An aspartate on a loop of Hsp15, a bacterial ribosome-associated heat shock protein, is the acidic exception in a site rich in valine, proline and glycine. Hsp15 is the target here, and a 72-residue minibinder meets its strands and loops with two helices. All structures and binding effects are computed, and would need experiments to confirm them.

Target: MSGGDDITLADPGDAADMAKGRLRLDKWLWYARFLKTRSQAAKLASSGSVRLGGAPVAKASHMVKVGDVLTFPLGPYVRVIKIKALAARRGPAPEAQALYDDLDPPSPEGKMARG

Starting binder: SAEEEERMLNIFSYLMDLYYEAERRLAALGEEEEEEARRLRIMRANIMRIFRRLYGDEIERYMRLYLRRKAQ

Co-folded model of the target and the binder:
Amino acid sequence: MSGGDDITLADPGDAADMAKGRLRLDKWLWYARFLKTRSQAAKLASSGSVRLGGAPVAKASHMVKVGDVLTFPLGPYVRVIKIKALAARRGPAPEAQALYDDLDPPSPEGKMARG
Amino acid sequence: SAEEEERMLNIFSYLMDLYYEAERRLAALGEEEEEEARRLRIMRANIMRIFRRLYGDEIERYMRLYLRRKAQ
């Protein structure tokens, strides 16, 4: 199952991390659908452009937890995201959106123009 | 709390750094770079909105803390 839905099976390693209350930053970003591919998520997470509670993150493997606040650029926007939940798979969009609170969502005009 | 204030100041500082970077890049762009200029102006406006939403009437206080930190 993939293609248009881009849904994956649960990763046992990520499930184990999740059970310990933590998950790699790059995996979380991908599961939350901020980026289309794992490679793009890893690139963002290791770019030096992601802040965790305002502190820079240097490694894509940096562990995050519920309650962490992420600040990072994405396209023309800076995103401020509070982690509400962890995940072990890339699920459908509503599942992904349930993983976080967006403290300053992008402009509605852009989304409405897409229809 | 002191921990929450530190977190908020770190976020404020990062947003200020991004804002100044966008300003510097805008000043350096030529006429033929209108698309990039548009993107940078959108980012500046987005950051200003975040300042208002996250800090509200505390903006001046965090600006002072930020400047004090920079002076050190």

Each round mutates the incumbent, the best binder so far.

## Round 1

Q: Tyr14 hydrogen-bonds to the target's Ser49 backbone and rests against its Arg51 and Thr71, while Met43 contacts target Pro76. What does Tyr14Glu/Met43Leu do?

A: It is predicted to diminish binding, and no reliable pose emerges. Glutamate probably cannot replace the ring's packing, though Leu43 may contribute.

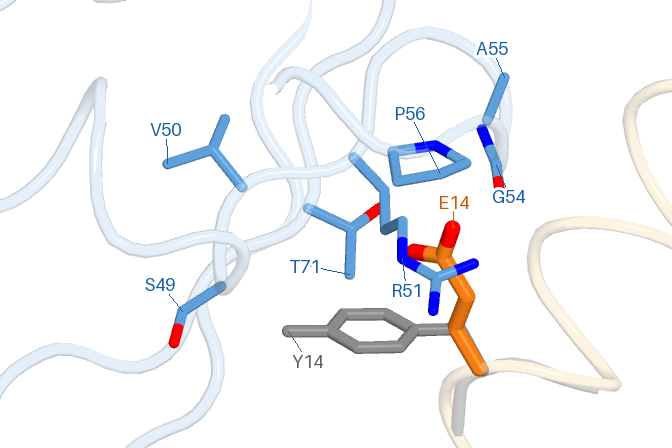
Tyr14Glu overlaid on the incumbent's pose near target Ser49, Arg51 and Thr71, with the old side chain gray, the new orange and the target's residues blue. These views use one predicted model apiece and draw its polar contacts as dashes; the description keeps to bonds found in a majority of the models.

## Round 2

Q: Ile11 lies against target Gly53, and Ile47 against target Val78. How does Ile11Lys/Ile47Val fare?

A: Predicted binding diminishes, and the pose is uncertain. Adding charge at one nonpolar contact and shortening another could each loosen the fit.

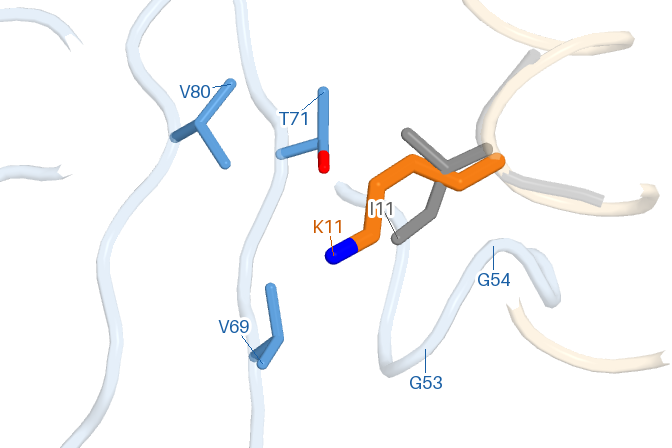
Ile11Lys overlaid on the incumbent's pose near target Gly53 and Val69.

## Round 3

Q: Ile11Leu/Leu54Phe alters that same Gly53 contact and a leucine grazing target Val80 and Leu103. What follows?

A: The pair is predicted to diminish binding, leaving no trustworthy placement. Both positions stay hydrophobic, so shape may be the problem.

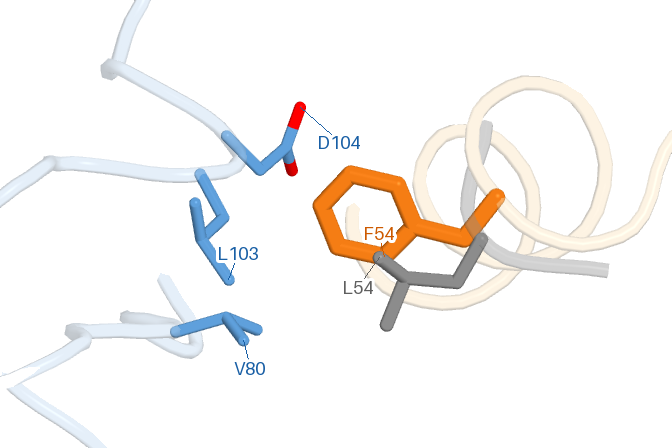
Leu54Phe beside target Val80 and Leu103.

## Round 4

Q: Leu15 brushes target Thr71 and Val78, and Ile50 sits against target Val78, Val80 and Asp104. What about Leu15Phe/Ile50Arg?

A: Binding is predicted to diminish, with the pose unresolved. Arginine might pair with the aspartate, but its charge probably suits the valines poorly. The phenylalanine could also be responsible.

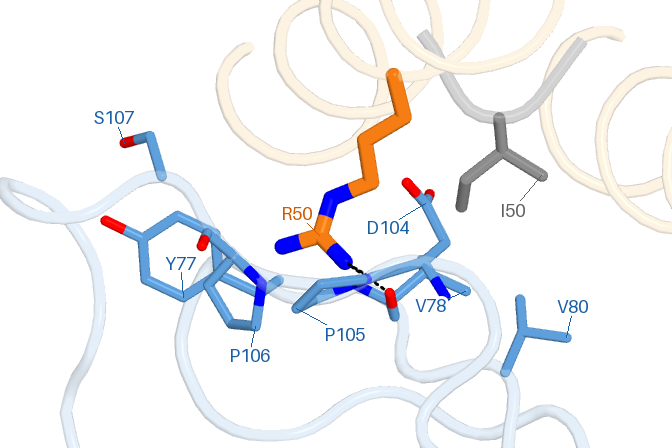
Ile50Arg near target Val78, Val80 and Asp104.

## Round 5

Q: Tyr20 has no lasting target contact. Asn46 touches target Tyr77 and Val78, hydrogen-bonding to the Val78 backbone and to Asp104. What comes of Tyr20Arg/Asn46Ser?

A: Modelled binding diminishes. No dependable pose shows whether shortening residue 46 or altering helix 1 away from the interface is the cause.

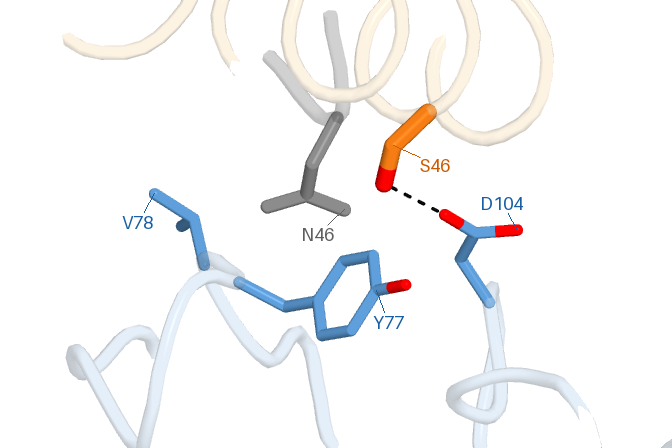
Asn46Ser near target Tyr77, Val78 and Asp104.

## Round 6

Q: Leu15 lightly touches target Thr71 and Val78, as Arg39 does target Gly75 and Pro76. What does Leu15Glu/Arg39Met bring?

A: It is predicted to diminish binding, and the binder cannot be placed reliably. One plausible cost is a carboxylate partly buried beside the target valine.

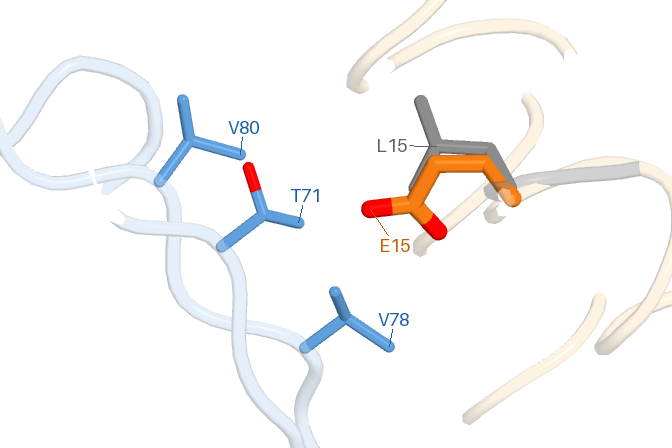
Leu15Glu overlaid on the incumbent's pose near target Thr71, Val78 and Val80.

## Round 7

Q: Met43Ile/Asn46Lys replaces a methionine on target Pro76 and the asparagine bonded to target Val78 and Asp104. What happens?

A: Computed binding diminishes, without a settled pose. Lysine is probably too long to keep the backbone hydrogen bond, and branched isoleucine may fit the proline less well.

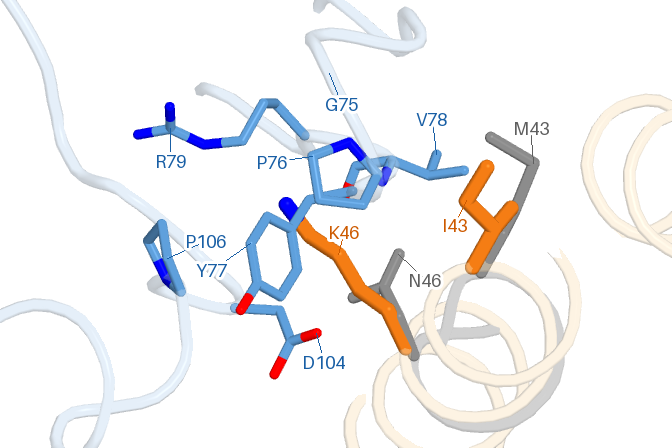
Met43Ile/Asn46Lys overlaid on the incumbent's pose near target Pro76, Val78 and Asp104.

## Round 8

Q: Neither Glu6 nor Met48 consistently touches the target. Does Glu6Arg/Met48Glu matter?

A: It is predicted to boost binding, and both mutations enter the incumbent. Neither new residue makes a stable target contact, so contacts do not explain the gain. Helix stability or longer-range electrostatics might.

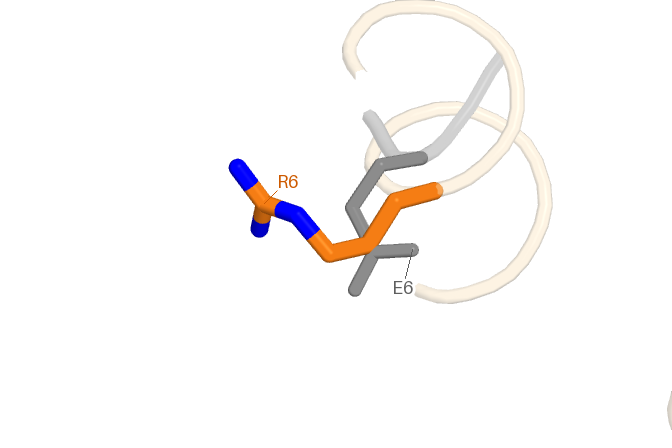
Glu6Arg, with no target residue close enough to draw.

## Round 9

Q: Leu15 skims target Thr71 and Val78, while Glu35 has no regular target partner. How does Leu15Phe/Glu35Met do?

A: Predicted binding diminishes sharply, and the pose is doubtful. Phe15 also features in the round 4 loss, suggesting crowding, though it is never tested alone.

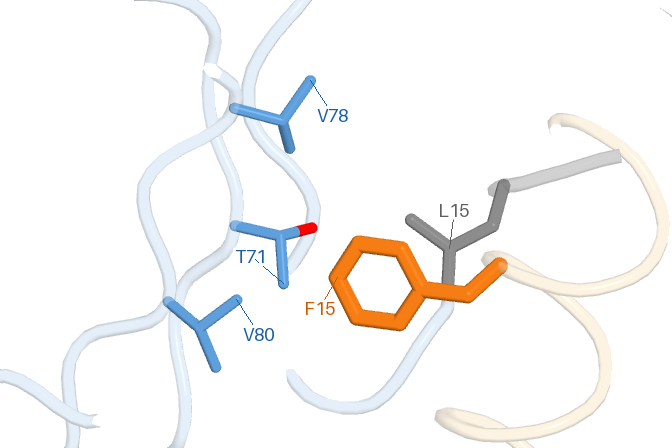
Leu15Phe near target Thr71, Val78 and Val80.

## Round 10

Q: Arg7 now only grazes target Gly53, and Asn46 retains its hydrogen bonds to target Val78 and Asp104. What is the effect of Arg7Glu/Asn46Ser?

A: The pair is predicted to boost binding and is carried forward. Glu7 settles against target Gly53. Ser46 keeps the Tyr77 contact and Val78 backbone bond but gives up the Asp104 bond, and binder residues 43 and 46 stop packing against Val78. A small hydroxyl apparently suffices here, which casts suspicion on Tyr20Arg in round 5, although the backgrounds differ.

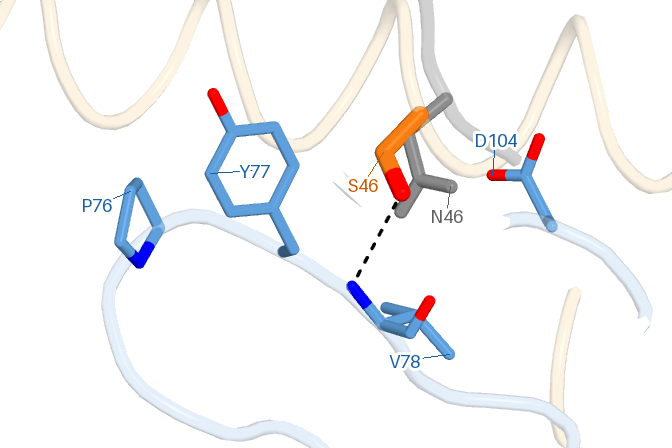
Asn46Ser beside target Pro76, Tyr77, Val78 and Asp104.

## Round 11

Q: Ile42 leans on target Pro76 and Tyr77. Met43 also contacts that proline, and their backbones share a hydrogen bond. What does Ile42Met/Met43Tyr do?

A: It is predicted to diminish binding greatly. No clear pose results, but a bulky ring could push helix 2 away from the proline loop.

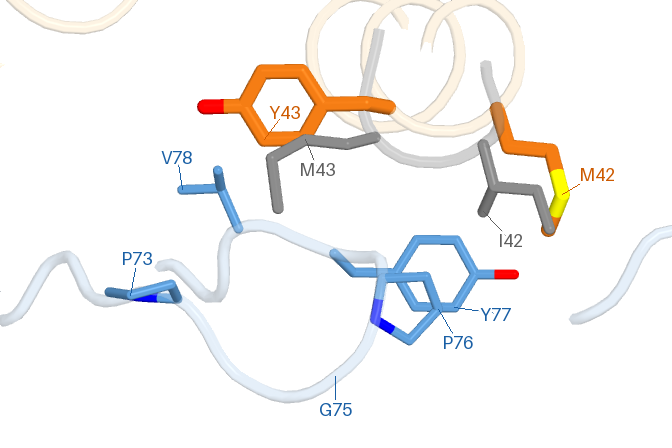
Ile42Met/Met43Tyr near target Pro76 and Tyr77.

## Round 12

Q: Ile11 covers target Gly53, and Tyr14 spans target Ser49, Arg51 and Thr71. What follows from Ile11Tyr/Tyr14Ser?

A: Modelled binding diminishes steeply, with no credible placement. Serine probably lacks the reach and surface of Tyr14, and a ring one turn earlier does not appear to compensate.

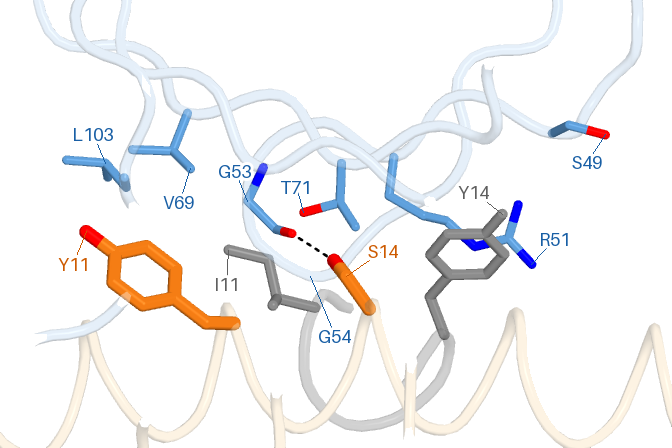
Ile11Tyr/Tyr14Ser near target Ser49, Arg51, Gly53 and Thr71.

## Round 13

Q: Ile47 meets target Val78, and Leu54 now rests on target Leu103. How does Ile47Tyr/Leu54Val compare?

A: Binding is predicted to diminish markedly, and the pose is unreliable. Tyrosine may overfill one contact while valine falls short of the other.

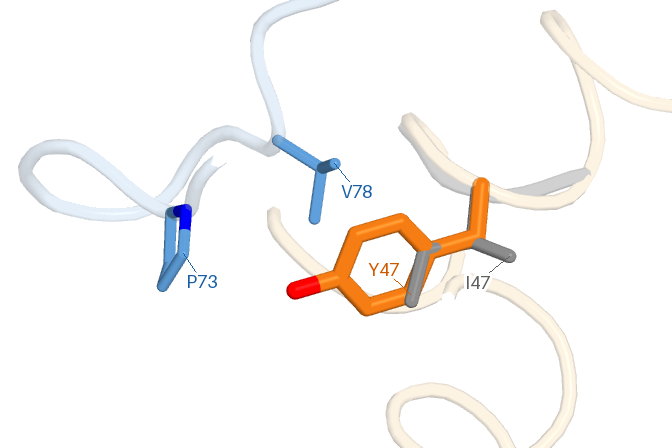
Ile47Tyr overlaid on the incumbent's pose near target Pro73 and Val78.

## Round 14

Q: Glu7 contacts target Gly53, and Arg53 now forms a salt bridge with target Asp104. What about Glu7Thr/Arg53Met?

A: It is predicted to diminish binding severely. Thr7 still meets the glycine, but Met53 only brushes the aspartate. Losing the charge pair is the likelier cause, though Thr7 may contribute.

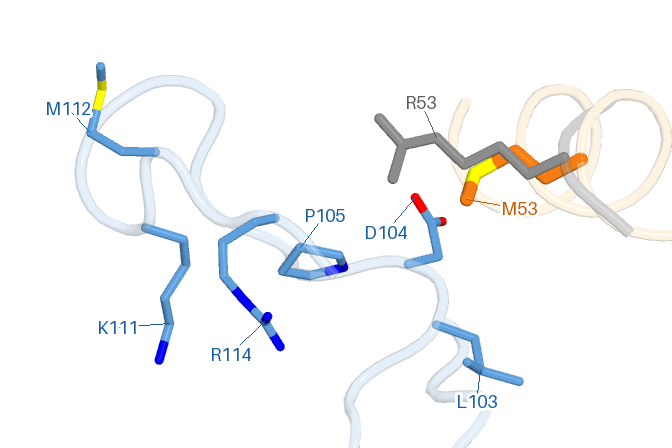
Arg53Met near target Leu103, Asp104 and Pro105.

## Round 15

Q: Glu7His/Arg49Lys changes the residue on target Gly53 and another arginine salt-bridged to target Asp104. What happens?

A: Computed binding diminishes sharply, leaving the pose undetermined. Lysine keeps the charge, so arginine's reach and forked hydrogen bonding may matter, unless histidine is to blame.

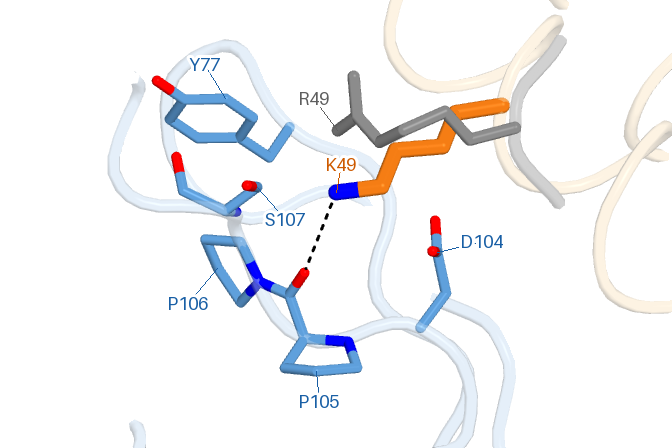
Arg49Lys near target Tyr77 and Asp104.

## Round 16

Q: Tyr14 bonds to the target's Ser49 backbone, and Arg49 pairs with target Asp104. How does Tyr14Leu/Arg49Val fare?

A: The pair is predicted to diminish binding greatly, with no convincing pose. Neither nonpolar side chain can make its predecessor's polar bond, a likely reason.

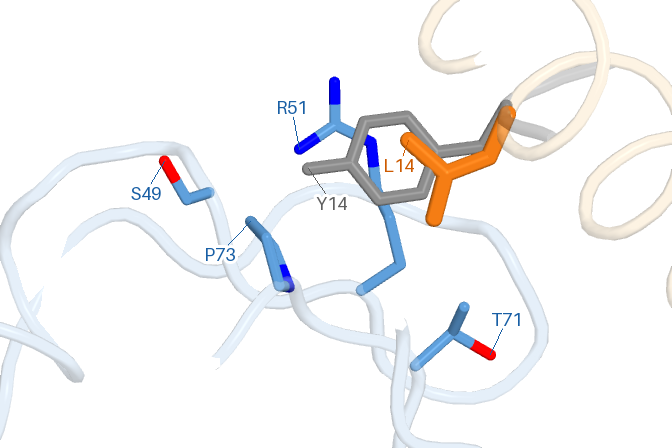
Tyr14Leu overlaid on the incumbent's pose near target Ser49, Arg51 and Thr71.

## Round 17

Q: Glu7 lies against target Gly53, while Arg39 hardly reaches target Pro76. What does Glu7Met/Arg39Met do?

A: It is predicted to boost binding, and both mutations stay. Met7 keeps the glycine contact, and Met39 now packs against the proline. Flexible nonpolar chains plausibly suit both surfaces, though neither earns sole credit. Met39 also appears in round 6, making Leu15Glu the likelier culprit there.

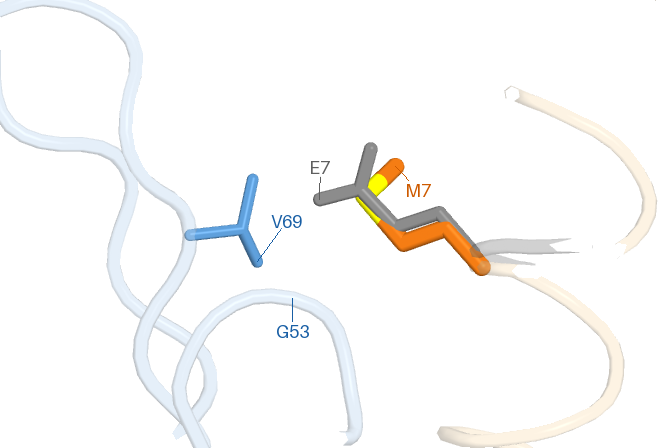
Glu7Met near target Gly53 and Val69.

## What Hsp15 wants

The best design carries Glu6Arg/Arg7Met/Arg39Met/Asn46Ser/Met48Glu, a combination predicted to boost binding greatly over the start.

Final binder: SAEEERMMLNIFSYLMDLYYEAERRLAALGEEEEEEARMLRIMRASIERIFRRLYGDEIERYMRLYLRRKAQ

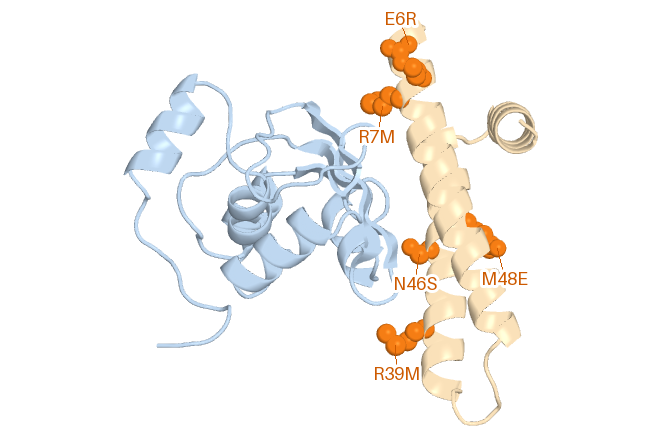
The final complex, target pale blue and binder pale orange, with side chains that differ from the start as orange spheres.

Because mutations come in pairs, preferences at single positions are inferences. On helix 1, the predictions favor Met7 and Ile11 against target Gly53, and a tyrosine at 14 that packs against target Arg51 and Thr71 while bonding to the Ser49 backbone. Asn10 and Leu18, never varied, contact target Gly54 and Val78 respectively.

On helix 2, they favor nonaromatic hydrophobic side chains: Met39, Ile42 and Met43 around target Pro76, and Ile47, Ile50 and Leu54 across target Val78, Val80 and Leu103. They also favor a small polar residue at 46 to bond with the target's Val78 backbone, and Arg49 to pair with target Asp104. Arg53 seems worth keeping, although it is not among the final model's main contacts.

The predictions argue against new aromatic rings at 11, 15, 43, 47 or 54, against charges at 11, 14, 15, 46 or 50, and against giving up Tyr14 or the arginines near the target's aspartate.